The binder covers a surface of a Cytophagales lipocalin/cytosolic fatty-acid binding domain-containing protein where strands meet loops rich in phenylalanine, with charged side chains among them. It is a nanobody, and both chains are numbered sequentially rather than by an antibody scheme.

Target sequence: MIYLTKEEKAKFEVVSHVDLNKYLGKWYEIAHLPFKFEDGCSNITATYTLNNNGSISVLNERMKDGKTKQATGKAKVVDKNSGAKLKVTFFWPFYGDYWIIKLDENYSYSVVGTPNRKFLWILSRTKQIDSELNSELIEFAKSKGFNVDNLIKTSHN

Starting nanobody: QVQLQESGGGLVQAGGSLRLSCAASGSILSLFSVDWDRQAPGKQRELVATIYPNGSTNYADSVKGRFTISRDNAKNTVYLQMNSLKPEDTAVYYCNARYYPGPGGGYNYWGQGTQVTVSS

Backbone model:
């Protein structure tokens, strides 16, 4: 079992402020930390919409074997100060952490991770990002203690 | 939290059979892939069998034709039927339930394992 030191865990900080209205809408997944999952998924997206009751609906889509697959979930903001810590569930009542750790000032890209560094998502408003930005985001994740050697790049067509 | 509990292990003579069970405390649902892994002393953990949400399966070459993985969603349980057991099958067997719904989601649960010992 690999542990992060107390100091390394304390350095895992979220962005200071997120305007939820600017964060809503569709995001393309550029990369994620690998799990033991199905092979052959592409075109992975997440769409966030605000419901009338203040909850956030999550629609994740992906392509596998020529077919669109969907997962629906719910999210809530759990940190009033920053708005950058959310909890998300696709399998109620089990929530996972969704911590926004880097966010473009124009909301064009986002890096999301879990404090235990097991999960990471690089998200963009566009299907691709240029190689310079991609390298910058990967180095950022590495500097925060994520094992980026296992990162899976997601293709979009 | 979902908890997984393996059972059905034990001591069996070569050529015998065992049926392992992996029971979940919550609804695993048909959304999860479930693996059986095994680890013998001093060896790396190896994947034995997988059952996917659509019911398809995959097996390690070393167990094809002898082991069968199955799922009973009504009982919230996954089974590994192990026939024609060999001493080389001796290991601790672990179940793992996993579901990746995309950004913001990741579910990965492990049981504590059950010992299978095959004597010659």
């Amino acid at each position: 079992m690999i542990y992060l030191t107390k100091e390394e865990k304390a350095k895992f900080e979220v962005v200071s402020h997120v305007d939820l209205n600017k964060y809503l809408g569709k995001w393309y997944e550029i990369a994620h930390l690998p799990f033991k999952f199905e092979d052959g998924c592409s075109n992975i997206t997440a769409t966030y919409t605000l419901n009338n009751n203040g909850s956030i609906s999550v629609l994740n889509e992906r392509m596998k074997d020529g077919k669109t697959k969907q997962a629906t979930g719910k999210a809530k903001v759990v940190d009033k100060n920053s708005g950058a810590k959310l909890k998300v569930t696709f399998f109620w009542p089990f929530y996972g952490d969704y911590w926004i750790i880097k966010l473009d000032e124009n909301y064009s890209y986002s890096v999301v991770g879990t404090p235990n560094r097991k999960f990471l998502w690089i998200l963009s408003r566009t299907k691709q990002i240029d190689s310079e930005l991609n390298s910058e985001l990967i180095e950022f994740a590495k500097s925060k203690g994520f094992n980026v050697d296992n990162l899976i790049k997601t293709s979009h067509n | 939290q979902v908890q997984l509990q393996e059972s059905g292990g034990g001591l069996v003579q070569a050529g015998g059979s065992l049926r392992l069970s992996c029971a979940a405390s919550g609804s695993i649902l048909s959304l999860f892939s479930v693996d059986w892994d095994r680890q013998a002393p001093g060896k790396q953990r190896e994947l034995v069998a997988t059952i996917y949400p659509n019911g398809s399966t995959n097996y390690a070459d070393s167990v094809k034709g002898r082991f069968t993985i199955s799922r009973d969603n009504a009982k919230n349980t996954v089974y590994l039927q192990m026939n024609s057991l060999k001493p080389e099958d001796t290991a601790v067997y672990y179940c793992n339930a996993r579901y990746y719904p995309g950004p913001g989601g990741g579910y990965n649960y492990w049981g504590q394992g059950t010992q299978v010992t095959v004597s010659s």

Every structure and binding outcome here comes from computation, not experiment. At the outset, the binder's CDR3 lies against target Phe90, Phe91, Phe94 and Trp121, while binder Asp35 and Asp37 form salt bridges with target Lys36. Each candidate is built on, and compared with, the best so far, the working design.

The first candidate, Y100K in CDR3, is expected to enhance affinity. The tyrosine hydrogen-bonds to target Glu29 and Trp121 and packs against His32 and Phe37. Lysine instead reaches the backbone of target Leu33 and lies along Phe35 and Phe119, suggesting that a flexible chain with a polar tip fits better than a rigid ring. It joins the working design.

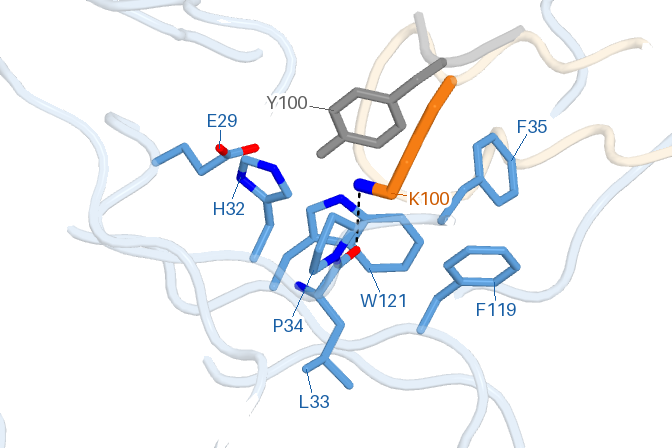
Y100K near target Leu33, Phe35 and Phe119, with the old side chain gray, the new one orange and target residues blue. Only one of the repeated predictions is pictured each time, with dashes for its possible hydrogen bonds; the text goes by what most predictions agree on, which may be fewer bonds.

L31R+D35F+G106V outperforms in silico. In CDR1, Arg31 packs on target Phe91, which leucine only grazed, and position 35 trades its salt bridge for contact with target Phe37. In CDR3, Val106 settles against target Phe35, Phe119 and Trp121. Both salt bridges to Lys36 disappear, so burying aromatic surface plausibly outweighs them, though no single mutation can take the credit. All three are carried forward.

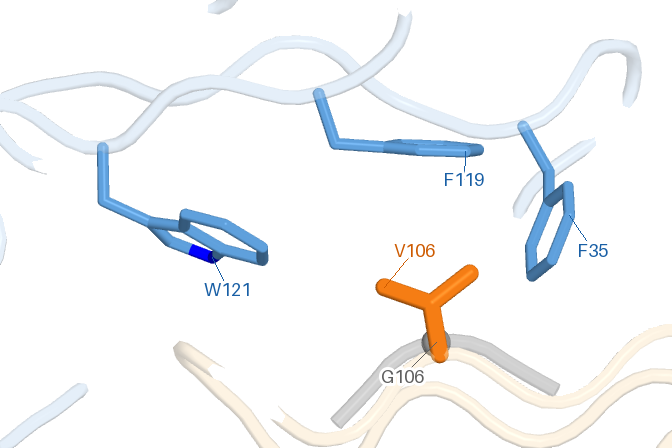
G106V beside target Phe35, Phe119 and Trp121.

F32E+F35L+V106P is strongly disfavored by the calculation, which cannot place the binder reliably. All three original residues rest on target aromatics, with binder Phe32 against Phe91. Adding a charge there, removing a second ring and constraining CDR3 with proline could each contribute.

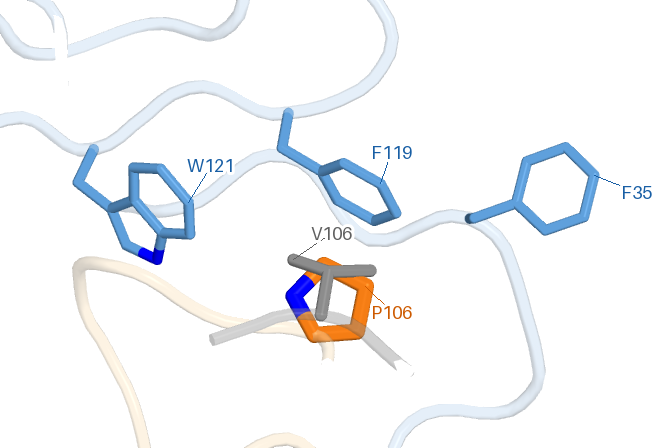
V106P with target Phe35, Phe119 and Trp121.

R98K+G102E+Y107H, all in CDR3, comes out far behind in the prediction, without a dependable structure. In the working design, Arg98 hydrogen-bonds to the backbone of target Lys36, and Tyr107 to that of Phe90 and Phe94. Lysine and histidine may not reproduce these bonds, and glutamate may not fit where Gly102 skims target Asn60.

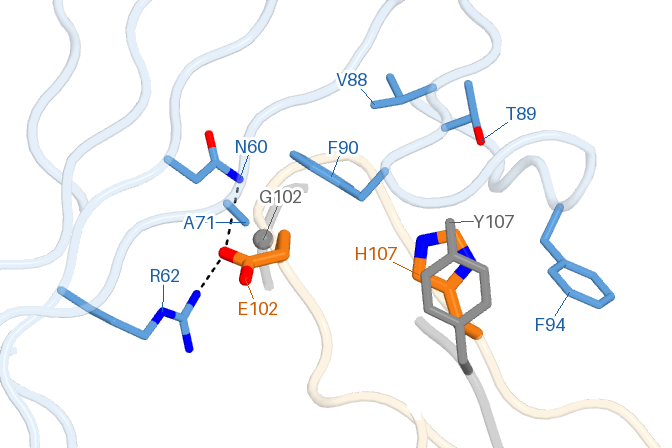
Y107H and G102E near target Asn60, Arg62, Phe90 and Phe94.

G104N alone is predicted to destabilize the complex severely, and no convincing binding mode emerges. This CDR3 glycine only brushes target Val88, Phe90, Tyr98 and their neighbors. It probably leaves no room for asparagine, or allows a backbone turn the loop needs.

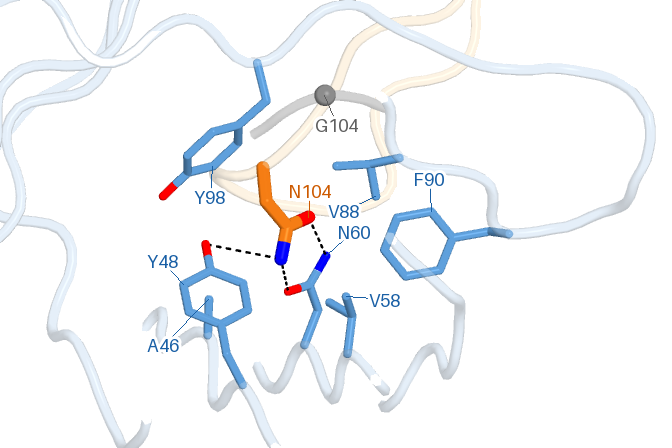
G104N among target Val88, Phe90 and Tyr98.

R31D+F35N+P101D is expected to reduce affinity sharply. The binder's placement becomes uncertain, but the replaced residues pack on target Phe91, Phe37 and Phe90, respectively. Short polar side chains are presumably poor partners for those rings.

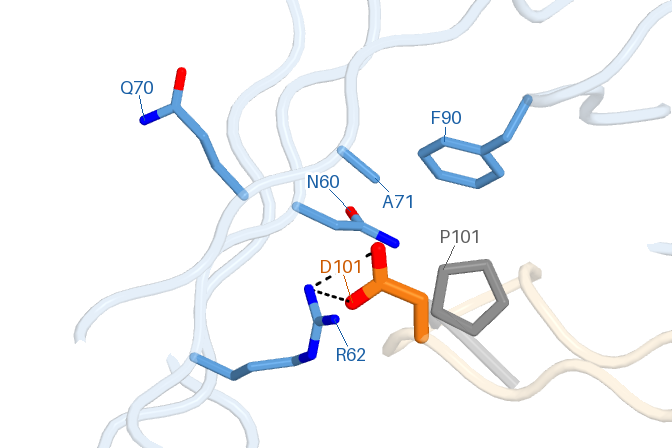
P101D near target Asn60, Arg62 and Phe90.

F32D+R98L+Y109R underperforms badly in silico. Binder Asp32 makes no lasting contact, and Arg109 in CDR3 scarcely reaches target Phe91, so two rings leave that residue. Leu98 still packs on target Phe35 but loses the hydrogen bond to Lys36. The salt bridge that binder Lys100 makes with target Glu38 in the working design also goes.

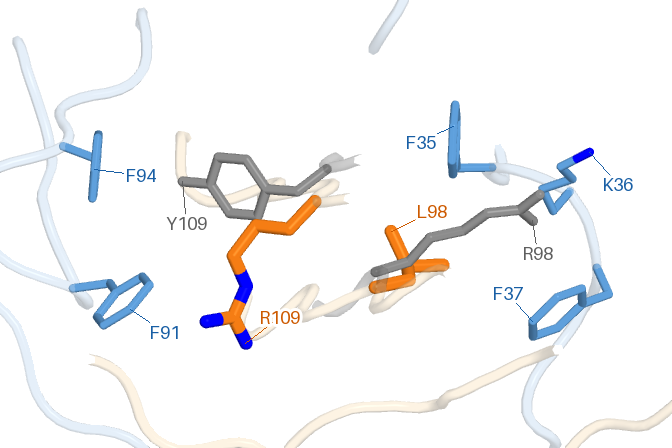
R98L and Y109R with target Phe35, Lys36 and Phe91.

Y52G+K100R+Y109M is disfavored by the calculation. Arg100 finds hydrogen bonds to target His32 and Leu33 but gives up the Glu38 salt bridge. Gly52 in CDR2 loses the tyrosine's bond to the target Phe37 backbone and its packing on Asp39, and Met109 leaves Phe91. These losses seem to exceed anything arginine gains.

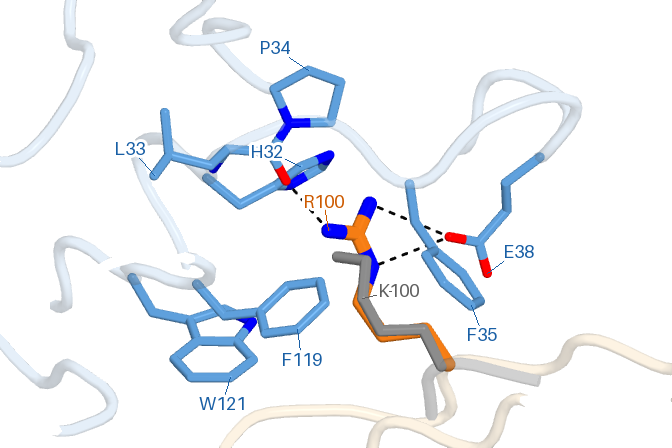
K100R near target His32, Leu33 and Glu38.

R31I+K100Y+V106G, which restores two starting residues, comes out behind in the prediction. Tyr100 regains its bonds to target Glu29 and Trp121, but Gly106 surrenders the valine's aromatic packing and Ile31 loses hold of target Phe91. Binder Phe35 also slips off target Phe37. The result fits the earlier gains from moving away from Tyr100 and Gly106.

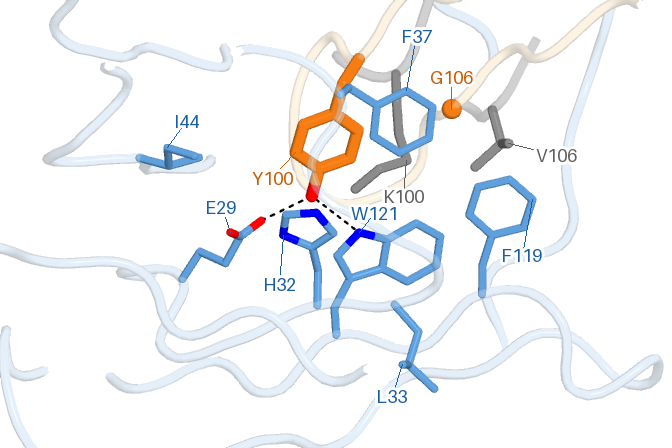
K100Y and V106G with target Glu29, Phe119 and Trp121.

R31A+Y52K+G102S is predicted to destabilize the complex greatly, leaving no trustworthy pose. Alanine is probably too short to reach target Phe91, lysine lacks the tyrosine's ring, and serine adds bulk near target Asn60. Their separate effects cannot be resolved.

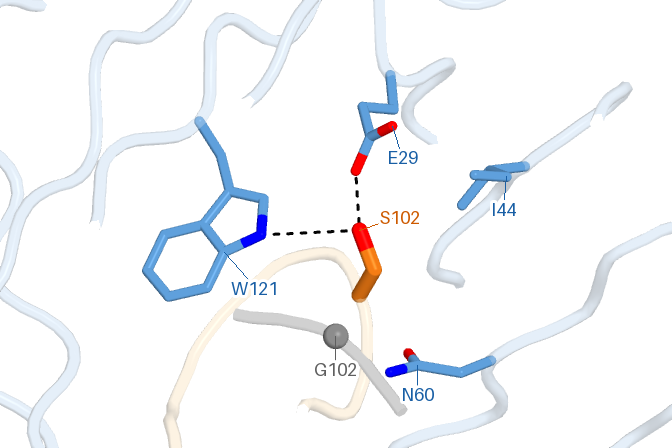
G102S near target Asn60 and Trp121.

N54Q+K100N+Y109W is favored by the calculation. In CDR2, Gln54 exchanges a hydrogen bond to target Asp65 for one to Asp39 and packs on Lys64. Asn100 replaces the Glu38 salt bridge with a hydrogen bond, stays against target Phe35 and bonds through its backbone to Arg62, so a positive charge appears unnecessary here. Trp109 packs on target Phe94 instead of Phe91, while binder Ile28 and Tyr107 add contacts to Phe91. The three enter the working design together.

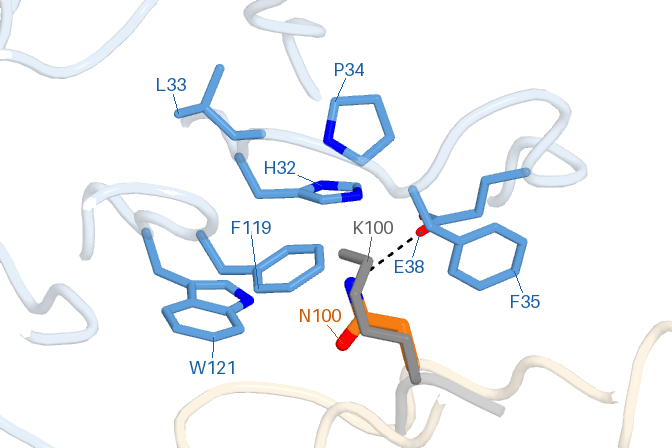
K100N beside target Phe35 and Glu38.

F32Y+Y52F+P101I is expected to reduce affinity substantially. Binder Tyr32 barely meets target Phe91, and Phe52 keeps packing but loses the hydrogen bond to the target Phe37 backbone. Ile101 touches more hydrophobic surface, including target Ala71 and Phe91, yet drops the backbone bond to Arg62. Extra packing apparently does not compensate, and proline may also help shape the loop.

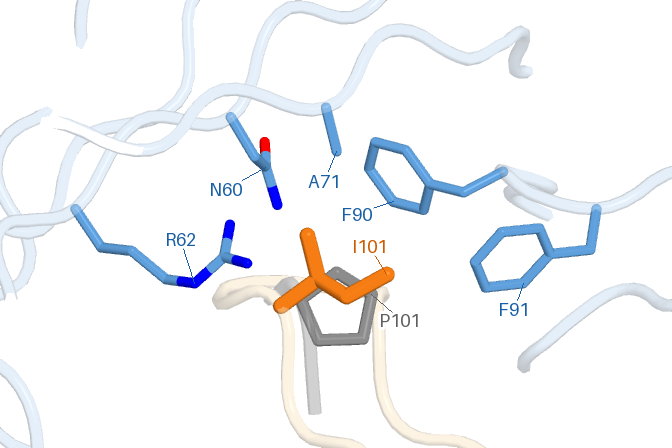
P101I with target Arg62, Ala71, Phe90 and Phe91.

F35L by itself underperforms in silico. The binder's phenylalanine now packs on both target Phe35 and Phe37, whereas leucine holds neither. Hydrophobicity alone seems insufficient, and the ring's reach and flat face probably matter.

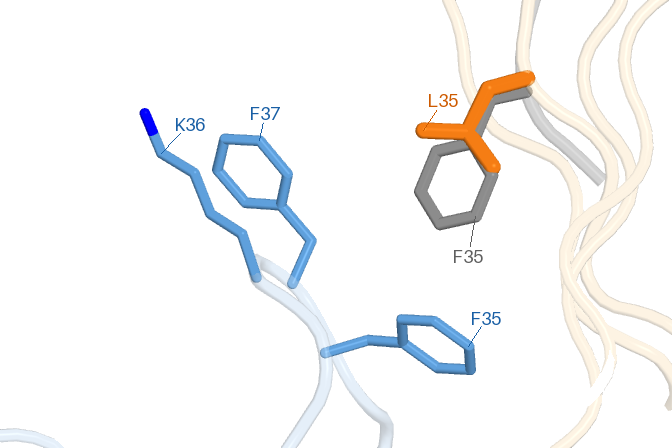
The binder's F35L beside target Phe35 and Phe37.

F35Q+V106A+Y107M comes out far behind in the prediction. Ala106 retains contact with target Phe119 and Trp121, but Gln35 only grazes Phe37. Met107 keeps packing on target Phe91 while losing the tyrosine's hydrogen bonds to the backbone of Phe90, Phe91 and Phe94. The two lost rings are the likelier causes.

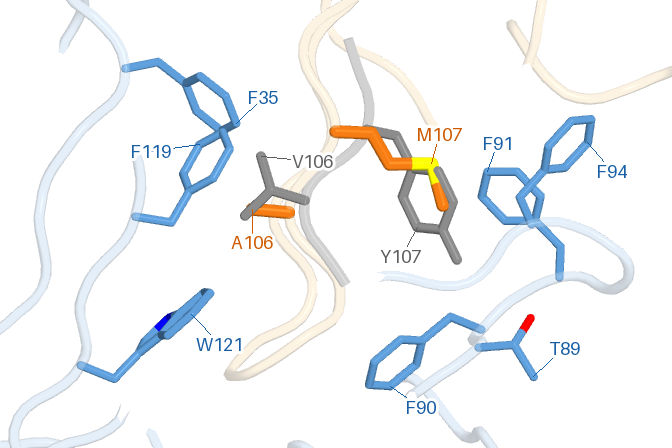
Y107M and V106A with target Phe90, Phe91, Phe94, Phe119 and Trp121.

Y52T+Y99F+G102T is heavily disfavored by the calculation. In CDR3, Phe99 extends its packing from target Phe91 to Phe90, and Thr102 meets Asn60. However, Thr52 loses its hold on the target, and the hydrogen bonds of binder Gln54 and Arg98 vanish, suggesting that the binder sits less well on the loop from Lys36 to Asp39.

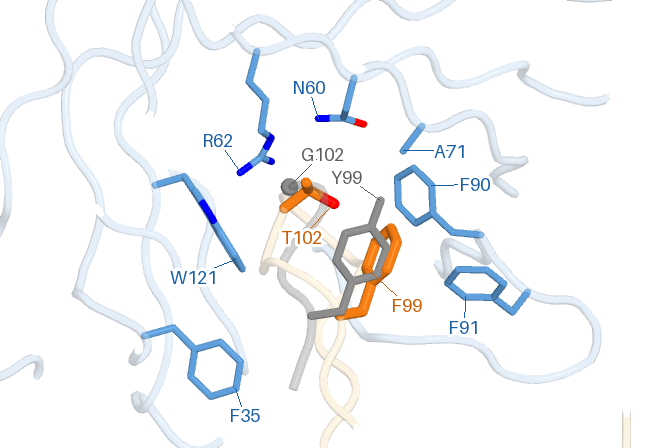
Y99F and G102T near target Asn60, Phe90 and Phe91.

Y52W+Y99V+P103S is predicted to destabilize the complex markedly, with no credible docked arrangement. Serine would give up Pro103's hydrophobic fit against target Tyr98, Trp121 and Leu123, valine removes a ring from Phe91, and tryptophan may be too bulky near Asp39. The working design stays unchanged.

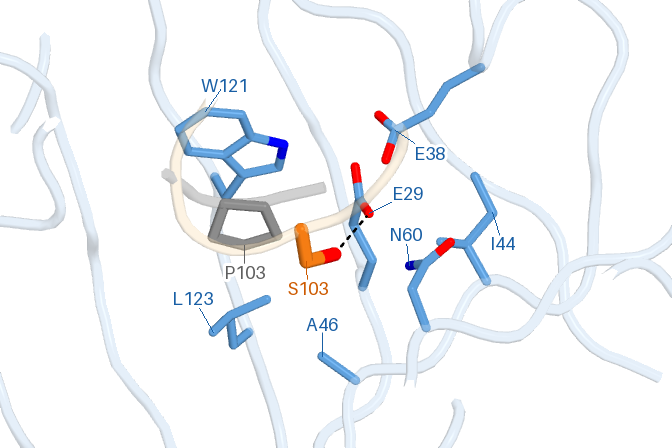
P103S near target Trp121 and Leu123.

The best design overall therefore carries L31R+D35F+N54Q+Y100N+G106V+Y109W. It comes out far ahead of the starting nanobody in the prediction, with a confidently modelled interface.

Final nanobody: QVQLQESGGGLVQAGGSLRLSCAASGSILSRFSVFWDRQAPGKQRELVATIYPQGSTNYADSVKGRFTISRDNAKNTVYLQMNSLKPEDTAVYYCNARYNPGPGGVYNWWGQGTQVTVSS

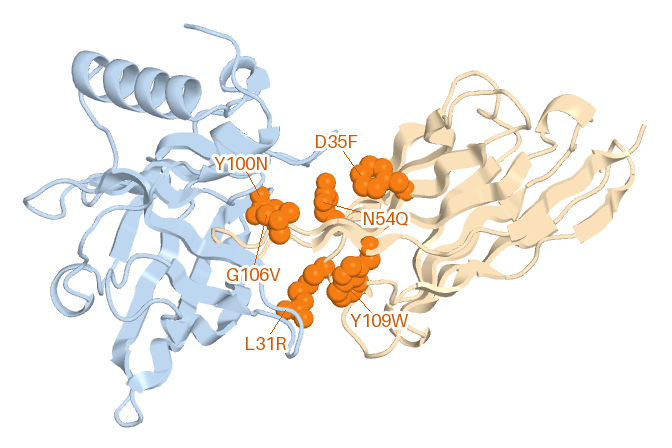
The whole final complex, with the target pale blue, the binder pale orange and side chains that differ from the start as orange spheres.

For this target, the predictions favor covering its aromatic rings while hydrogen-bonding to nearby backbone. Binder position 35 wants a ring against target Phe35 and Phe37. Binder Arg31, Phe32, Tyr99, Tyr107 and Trp109 cover the loop bearing Phe90, Phe91 and Phe94, while the compact hydrophobic Pro103 and Val106 lie against target Trp121. Binder Tyr52, Arg98 and Tyr107 supply hydrogen bonds to the backbone, Pro101 bonds through its own backbone to target Asn60 and Arg62, and polar side chains at 54 and 100 meet target Asp39 and Glu38.

The calculations argue for keeping glycine at 104, and probably 102, and against removing interface rings or placing short acidic side chains against the target's phenylalanines. Only the preferences for lysine over tyrosine at 100, glycine over asparagine at 104 and phenylalanine over leucine at 35 rest on single mutations; the rest are inferred from combinations and modelled contacts.